The target is a DUF2573 domain-containing protein from Bacillaceae, and the sequence used may be a single domain of it.

Target sequence: MNDQFTEQFDGLIEKYTELLTGENDFELQEKVRYWALYSYIAKSMPALAKHWNATYPEAKQDMIKLIQEIKKLNDDYREQKEKA

Starting design, a 75-residue minibinder: SSEELEEELEREFREFVREMAKGIAESLKEGDYEFAKALYDTYEIHKEQYLYSGGRLSEEEIKEEFLRTLREHYQ

A model of the two together, with the target as the first chain:
């Protein structure tokens, strides 16, 4: 995979994060990457997600907090757009 | 065709709704209410994105499928 592809894909994640939350902070973009992949795994391979949760309970809690953060940002962003 | 693509996207989103409801039902039966809430939050984010993007399913149809699946797997 070349540098151009990497930069272009990073741009996709930045725009996705901005459209989802109204923010594009780099740390938030990384959280969105983890959330998106975890959500796909939990949907498509639920036994794997459950095994990971059981194996690494601290990581499970970190993922839950990350999801809660993204949900709040998404809710707040939608509310702000409705008032604008 | 464009119509076939939209039908496939609708079918894929219905499957997503069912799988999320199944996962939530399992988490509730195991007493993992915090994880069930996290899955529900994820479901809601994707539902709002689907509706915002002009998905053909109505919010009522999505909620009905979610609740029906949840009841089926929670028992």
């Amino acid at each position: 995979m070349n540098d151009q592809f990497t930069e272009q894909f990073d741009g996709l994640i930045e725009k996705y994060t901005e459209l989802l939350t109204g923010e594009n902070d780099f740390e938030l973009q990384e959280k969105v990457r983890y959330w998106a992949l975890y959500s796909y795994i939990a949907k498509s391979m639920p036994a794997l997600a459950k095994h990971w949760n059981a194996t690494y309970p601290e990581a499970k809690q970190d993922m839950i907090k990350l999801i809660q953060e993204i949900k709040k940002l998404n809710d707040d962003y939608r509310e702000q757009k409705e008032k604008a | 065709s464009s119509e076939e693509l939209e039908e496939e996207l609708e079918r894929e989103f219905r499957e997503f709704v069912r799988e999320m409801a199944k996962g939530i039902a399992e988490s509730l039966k195991e007493g993992d209410y915090e994880f069930a809430k996290a899955l529900y939050d994820t479901y809601e984010i994707h539902k709002e994105q689907y509706l915002y993007s002009g998905g053909r399913l109505s919010e009522e149809e999505i909620k009905e499928e979610f609740l029906r699946t949840l009841r089926e797997h929670y028992q």

The site is helical. It combines aromatic and aliphatic target residues, including Trp35, Tyr38, Ile64 and Ile70, with charged ones such as Lys43, Lys60, Lys71, Asp75 and Arg78. All structures and outcomes here are computed, not measured. Each mutant is built on and compared with the current lead, initially the starting design.

Y52R rates as neutral for predicted binding. Tyr52, on the binder's second helix, only grazes target Lys81. Arginine rests against target Arg78, and binder Gln49 gains a hydrogen bond to target Tyr16, but placing positive charge near Arg78 and Lys81 may cancel these gains.

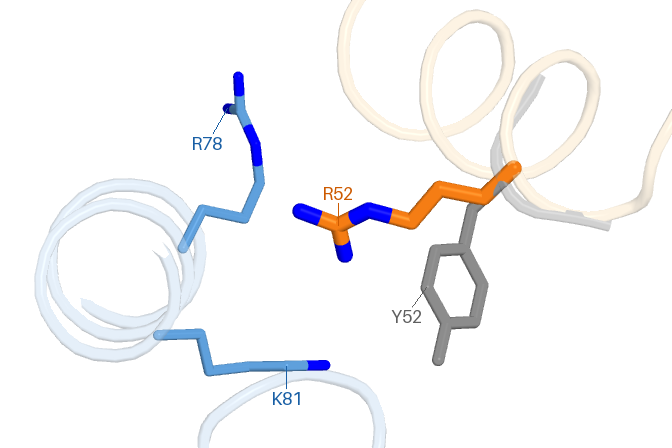
Y52R, with the old side chain in gray, the new one in orange, and target Arg78 and Lys81 in blue. Throughout, dashed lines are the polar contacts of just the one model drawn; the text counts only contacts that most of the models share.

The I45R mutant is predicted to associate far less readily than the current lead. Ile45, on the binder's second helix, nestles among target Trp35, Ile70, Lys71 and Asn74. Arginine yields no reliable bound structure, plausibly because a long, charged side chain suits this partly hydrophobic patch poorly.

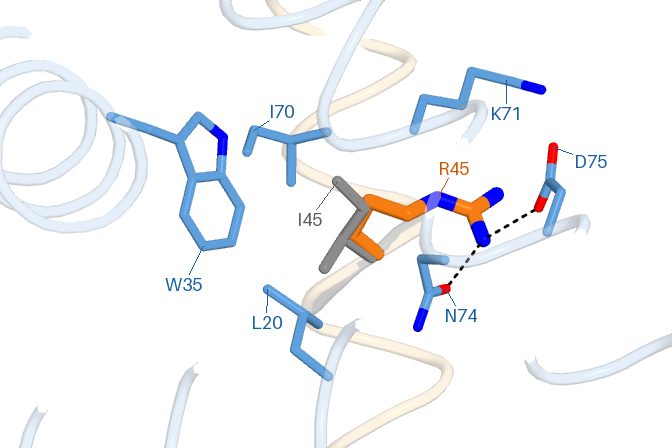
I45R beside target Trp35, Ile70, Lys71 and Asn74.

F35V produces far weaker modelled binding. Phe35, early in the binder's second helix, lies against target Tyr38, Lys60 and Ile64. Valine is probably too short to span them, although the mutant complex is too uncertain to show this.

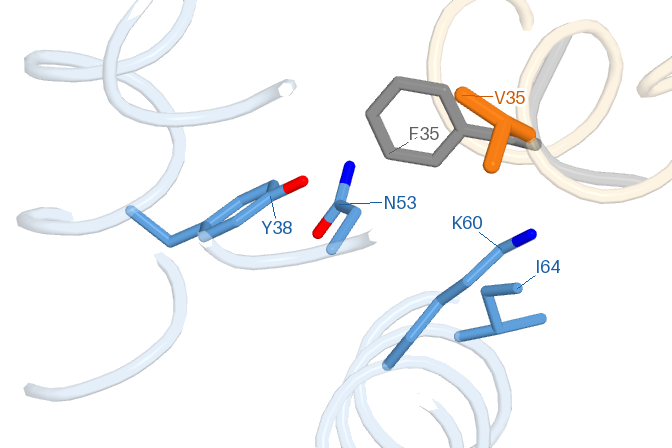
F35V with target Tyr38, Lys60 and Ile64.

I45Q counts as a large loss for predicted binding. No dependable arrangement replaces the isoleucine's packing around target Trp35 and Ile70. Glutamine is polar but uncharged, which suggests that losing hydrophobic character is costly even without added charge.

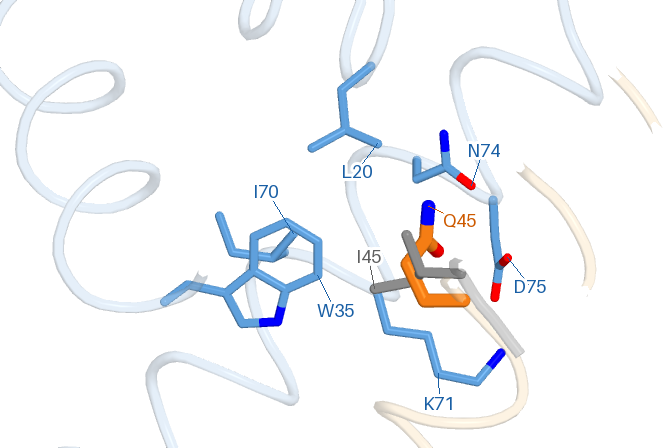
I45Q among target Leu20, Trp35, Ile70 and Asn74.

The F35L mutant is expected to associate about as readily as the current lead. Leucine only brushes target Tyr38, Asn53, Lys60 and Ile64, a looser fit than phenylalanine's. New contacts elsewhere may compensate: binder Met20 meets target Ala42 and Lys43, and binder Gln49 hydrogen-bonds to target Tyr16.

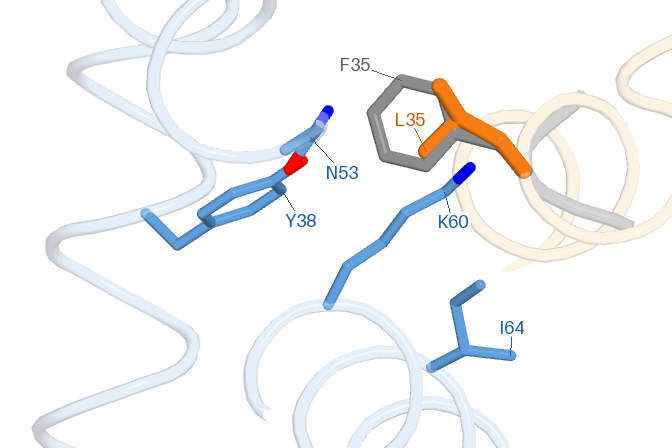
F35L near target Tyr38, Asn53, Lys60 and Ile64.

D41E leaves computed binding essentially unaltered. At this position on the binder's second helix, both acids lie against target Lys71. Binder Glu34 gains a hydrogen bond to target Gln61, without evident benefit.

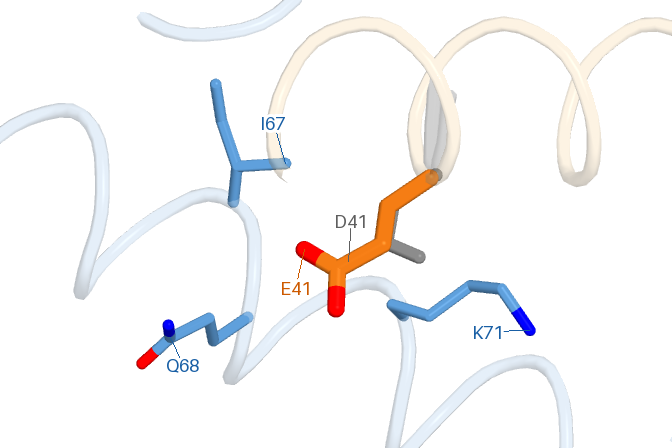
D41E alongside target Ile67, Gln68 and Lys71.

D41Y is a loss for predicted binding. Tyrosine keeps the aspartate's contact with target Lys71 and also reaches target Gln68. A negative charge near the lysine appears to be worth more than the added packing.

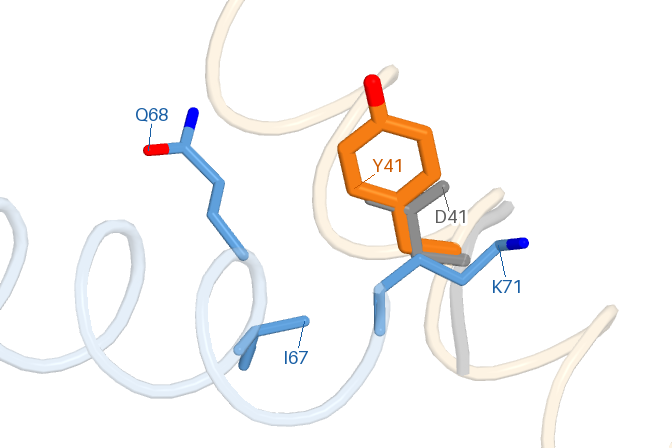
D41Y with target Ile67, Gln68 and Lys71.

With I45E, the binder is predicted to associate far less readily, and it cannot be placed on the target with confidence. A carboxylate probably pays heavily for shedding water where isoleucine meets target Trp35 and Ile70, even with target Lys71 nearby.

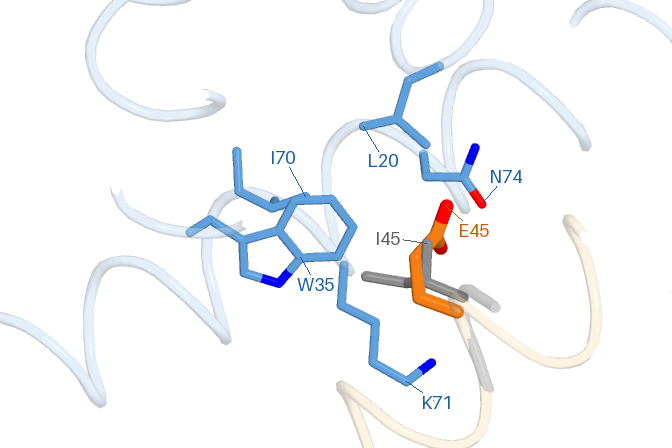
I45E beside target Trp35, Ile70 and Lys71.

What D32Q produces is weaker modelled binding. Asp32, in a binder loop, forms a salt bridge with target Lys60 that neutral glutamine cannot make. That is the likely cause, though the mutant's bound geometry is uncertain.

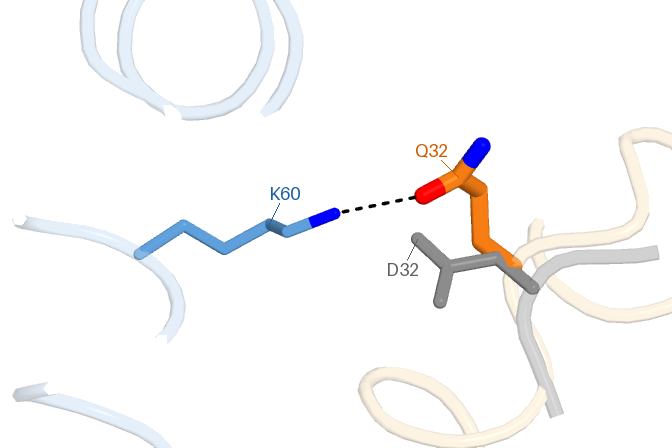
D32Q next to target Lys60.

E48R rates as a win for predicted binding, and this mutant becomes the current lead. Glu48, on the binder's second helix, simply rests against target Arg78. Arginine keeps that contact and adds a hydrogen bond to target Asn74 and a salt bridge with target Asp75, while binder Met20 meets target Lys43. These gains apparently outweigh repulsion from nearby target Lys71 and Arg78.

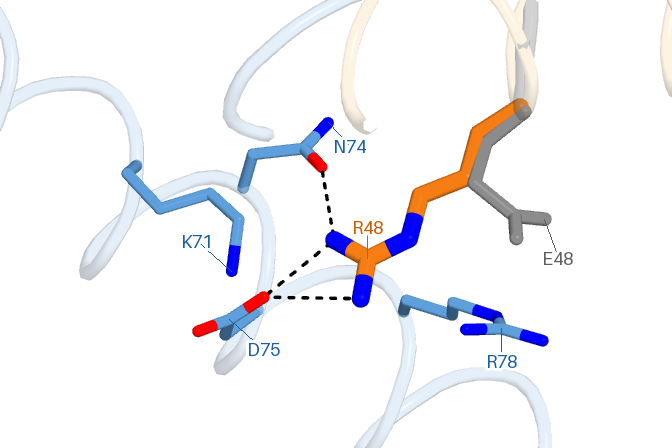
E48R among target Lys71, Asn74, Asp75 and Arg78.

The E15F mutant is expected to associate less readily than the current lead. In that lead, Glu15 on the binder's first helix both touches target Lys43 and forms a salt bridge with it. Phenylalanine retains only the packing, and binder Glu34 loses contact with target Ile64. The missing charge pair is a plausible cause.

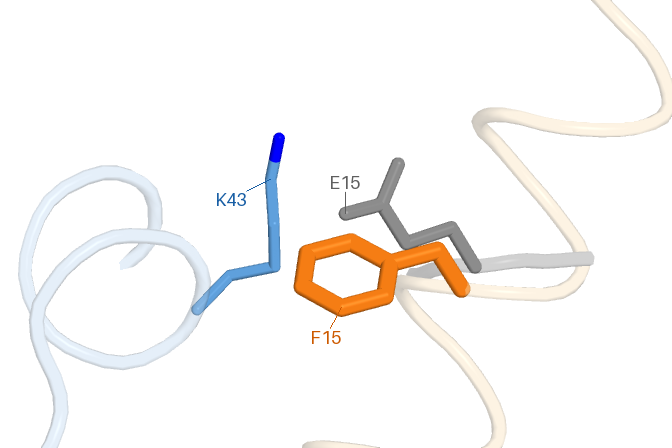
E15F beside target Lys43.

Y52D produces tighter predicted binding and joins E48R in the current lead. Where tyrosine skims target Lys81, aspartate forms a salt bridge with target Arg78. Binder Gln49 also settles against target Tyr16 with a hydrogen bond. Binder Glu15 loses its salt bridge to target Lys43, and binder Met20 and Phe35 lose contact with target Lys43 and Lys60, respectively. Since arginine here was neutral on the earlier lead, complementary charge is the likely advantage.

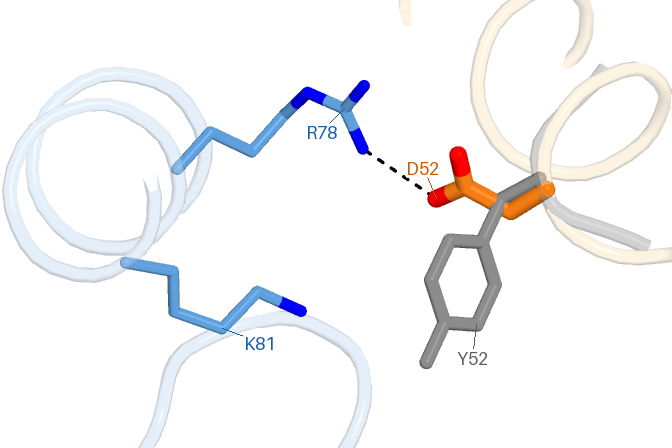
Y52D with target Arg78 and Lys81.

I45W amounts to a large loss for computed binding. Isoleucine contacts target Trp35 and Lys71 in the current lead, whereas tryptophan gives no trustworthy complex. Hydrophobicity alone seems insufficient here, and the indole ring may be too bulky.

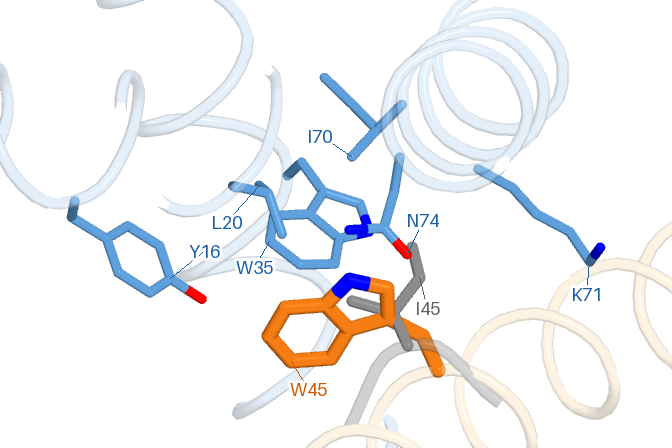
I45W among target Leu20, Trp35, Ile70 and Lys71.

The E19Q mutant is predicted to associate about as readily as the current lead. Glu19, on the binder's first helix, leans on target Lys43 without a salt bridge. The similarly shaped glutamine does the same, so the charge appears dispensable.

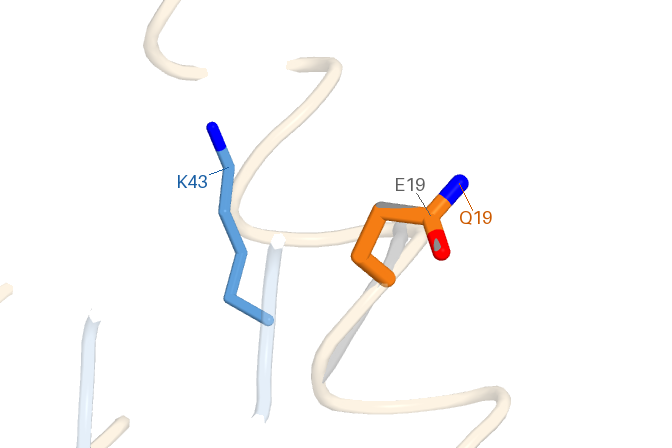
E19Q next to target Lys43.

What F35W produces is tighter modelled binding, and the change is carried forward with E48R and Y52D. At this stage binder Phe35 packs only against target Tyr38, while tryptophan also reaches target Asn53, Lys60, Met63 and Ile64. Binder Glu12 and Glu15 gain salt bridges with target Lys43, and binder Met20 meets target Ala42. The larger ring probably fills this surface better, consistent with the poor result for valine.

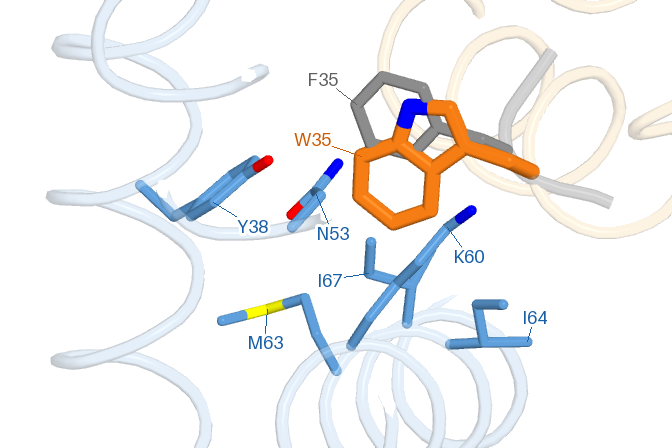
F35W among target Tyr38, Asn53, Lys60, Met63 and Ile64.

E19Q, now made on the lead containing F35W, again rates as neutral for predicted binding. Glutamine preserves the contact with target Lys43. Binder Glu15 loses its salt bridge to that lysine at no apparent cost, so this pairing is not always decisive.

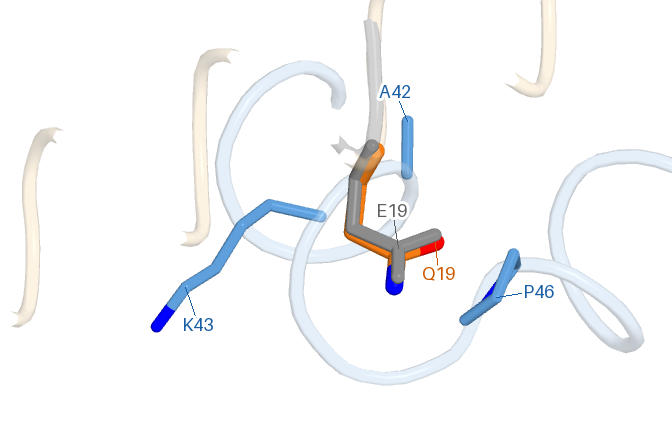
E19Q with target Ala42, Lys43 and Pro46.

With I45E made on this same lead, the binder is predicted to associate far less readily. Glutamate still touches target Trp35 and Asn74 but gives up the isoleucine's contacts with Ile70 and Lys71. Binder Asp41 loses its salt bridge with target Lys71, and binder Thr42 loses its hydrogen bond and packing with target Trp35. Binder His46 gains a hydrogen bond and packing with target Ser39, apparently too little to offset the disrupted core.

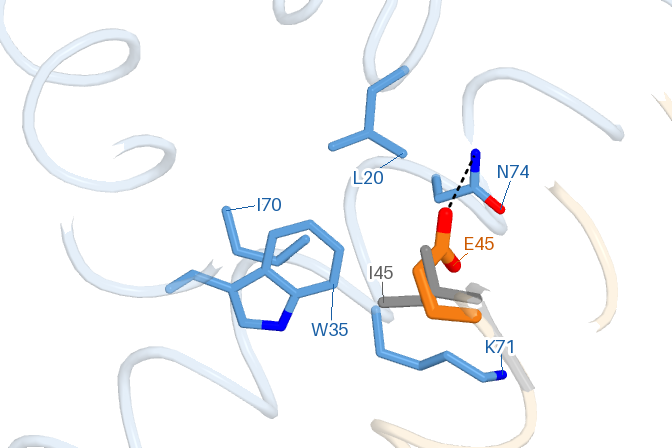
I45E among target Trp35, Ile70, Lys71 and Asn74.

H46W leaves expected binding about the same. His46, on the binder's second helix, contacts target Trp35, and tryptophan extends the contact to target Ser39. The position seems to accommodate a larger ring without profiting from it.

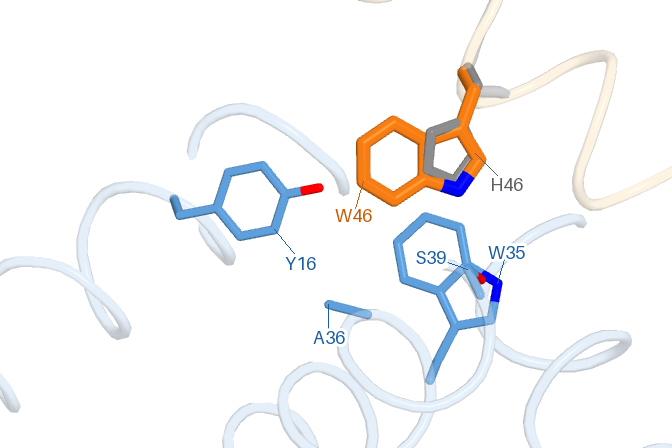
H46W near target Tyr16, Trp35, Ala36 and Ser39.

E19D counts as a loss for predicted binding. Aspartate still touches target Lys43, but binder Glu12 loses its salt bridge to that lysine and binder Met20 parts from target Ala42. Given that glutamine is tolerated, side-chain length or aspartate's lower helix propensity may matter more than charge.

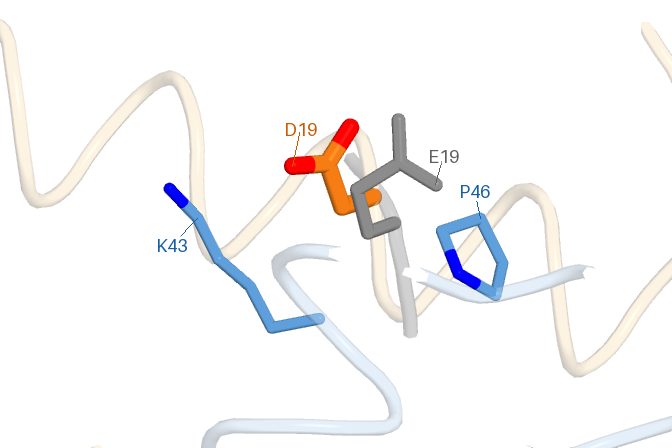
E19D beside target Lys43 and Pro46.

The best design of the series carries F35W, E48R and Y52D. It is predicted to bind far better than the starting design, and its interface is modelled with confidence.

Final sequence: SSEELEEELEREFREFVREMAKGIAESLKEGDYEWAKALYDTYEIHKRQYLDSGGRLSEEEIKEEFLRTLREHYQ

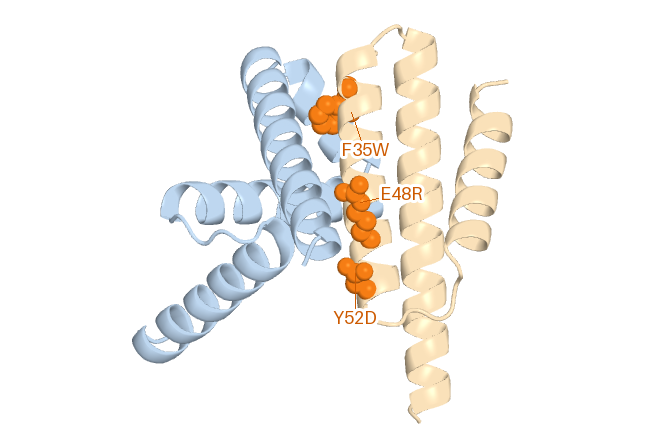
The whole final complex, with the target in pale blue, the binder in pale orange, and the F35W, E48R and Y52D side chains as orange spheres.

The predictions favor a binder with two hydrophobic anchors of different sizes. Binder position 45 prefers isoleucine against target Trp35 and Ile70, and the charged, polar and bulky replacements tried all fare far worse. Binder position 35 prefers a large ring against target Tyr38, Met63 and Ile64: tryptophan does best, leucine roughly matches phenylalanine, and valine should be avoided.

Around these anchors, the predictions favor charges matched to individual partners: binder Asp32 with target Lys60, an acid at binder position 41 with target Lys71, binder Arg48 with target Asp75, and binder Asp52 with target Arg78. Near target Lys43, they favor glutamate at binder position 15 and either glutamate or glutamine at 19, while binder position 46, beside target Trp35, accepts histidine or tryptophan. They disfavor replacing the binder's acids at 15, 32 and 41 with the uncharged residues tried, and shortening position 19 to aspartate.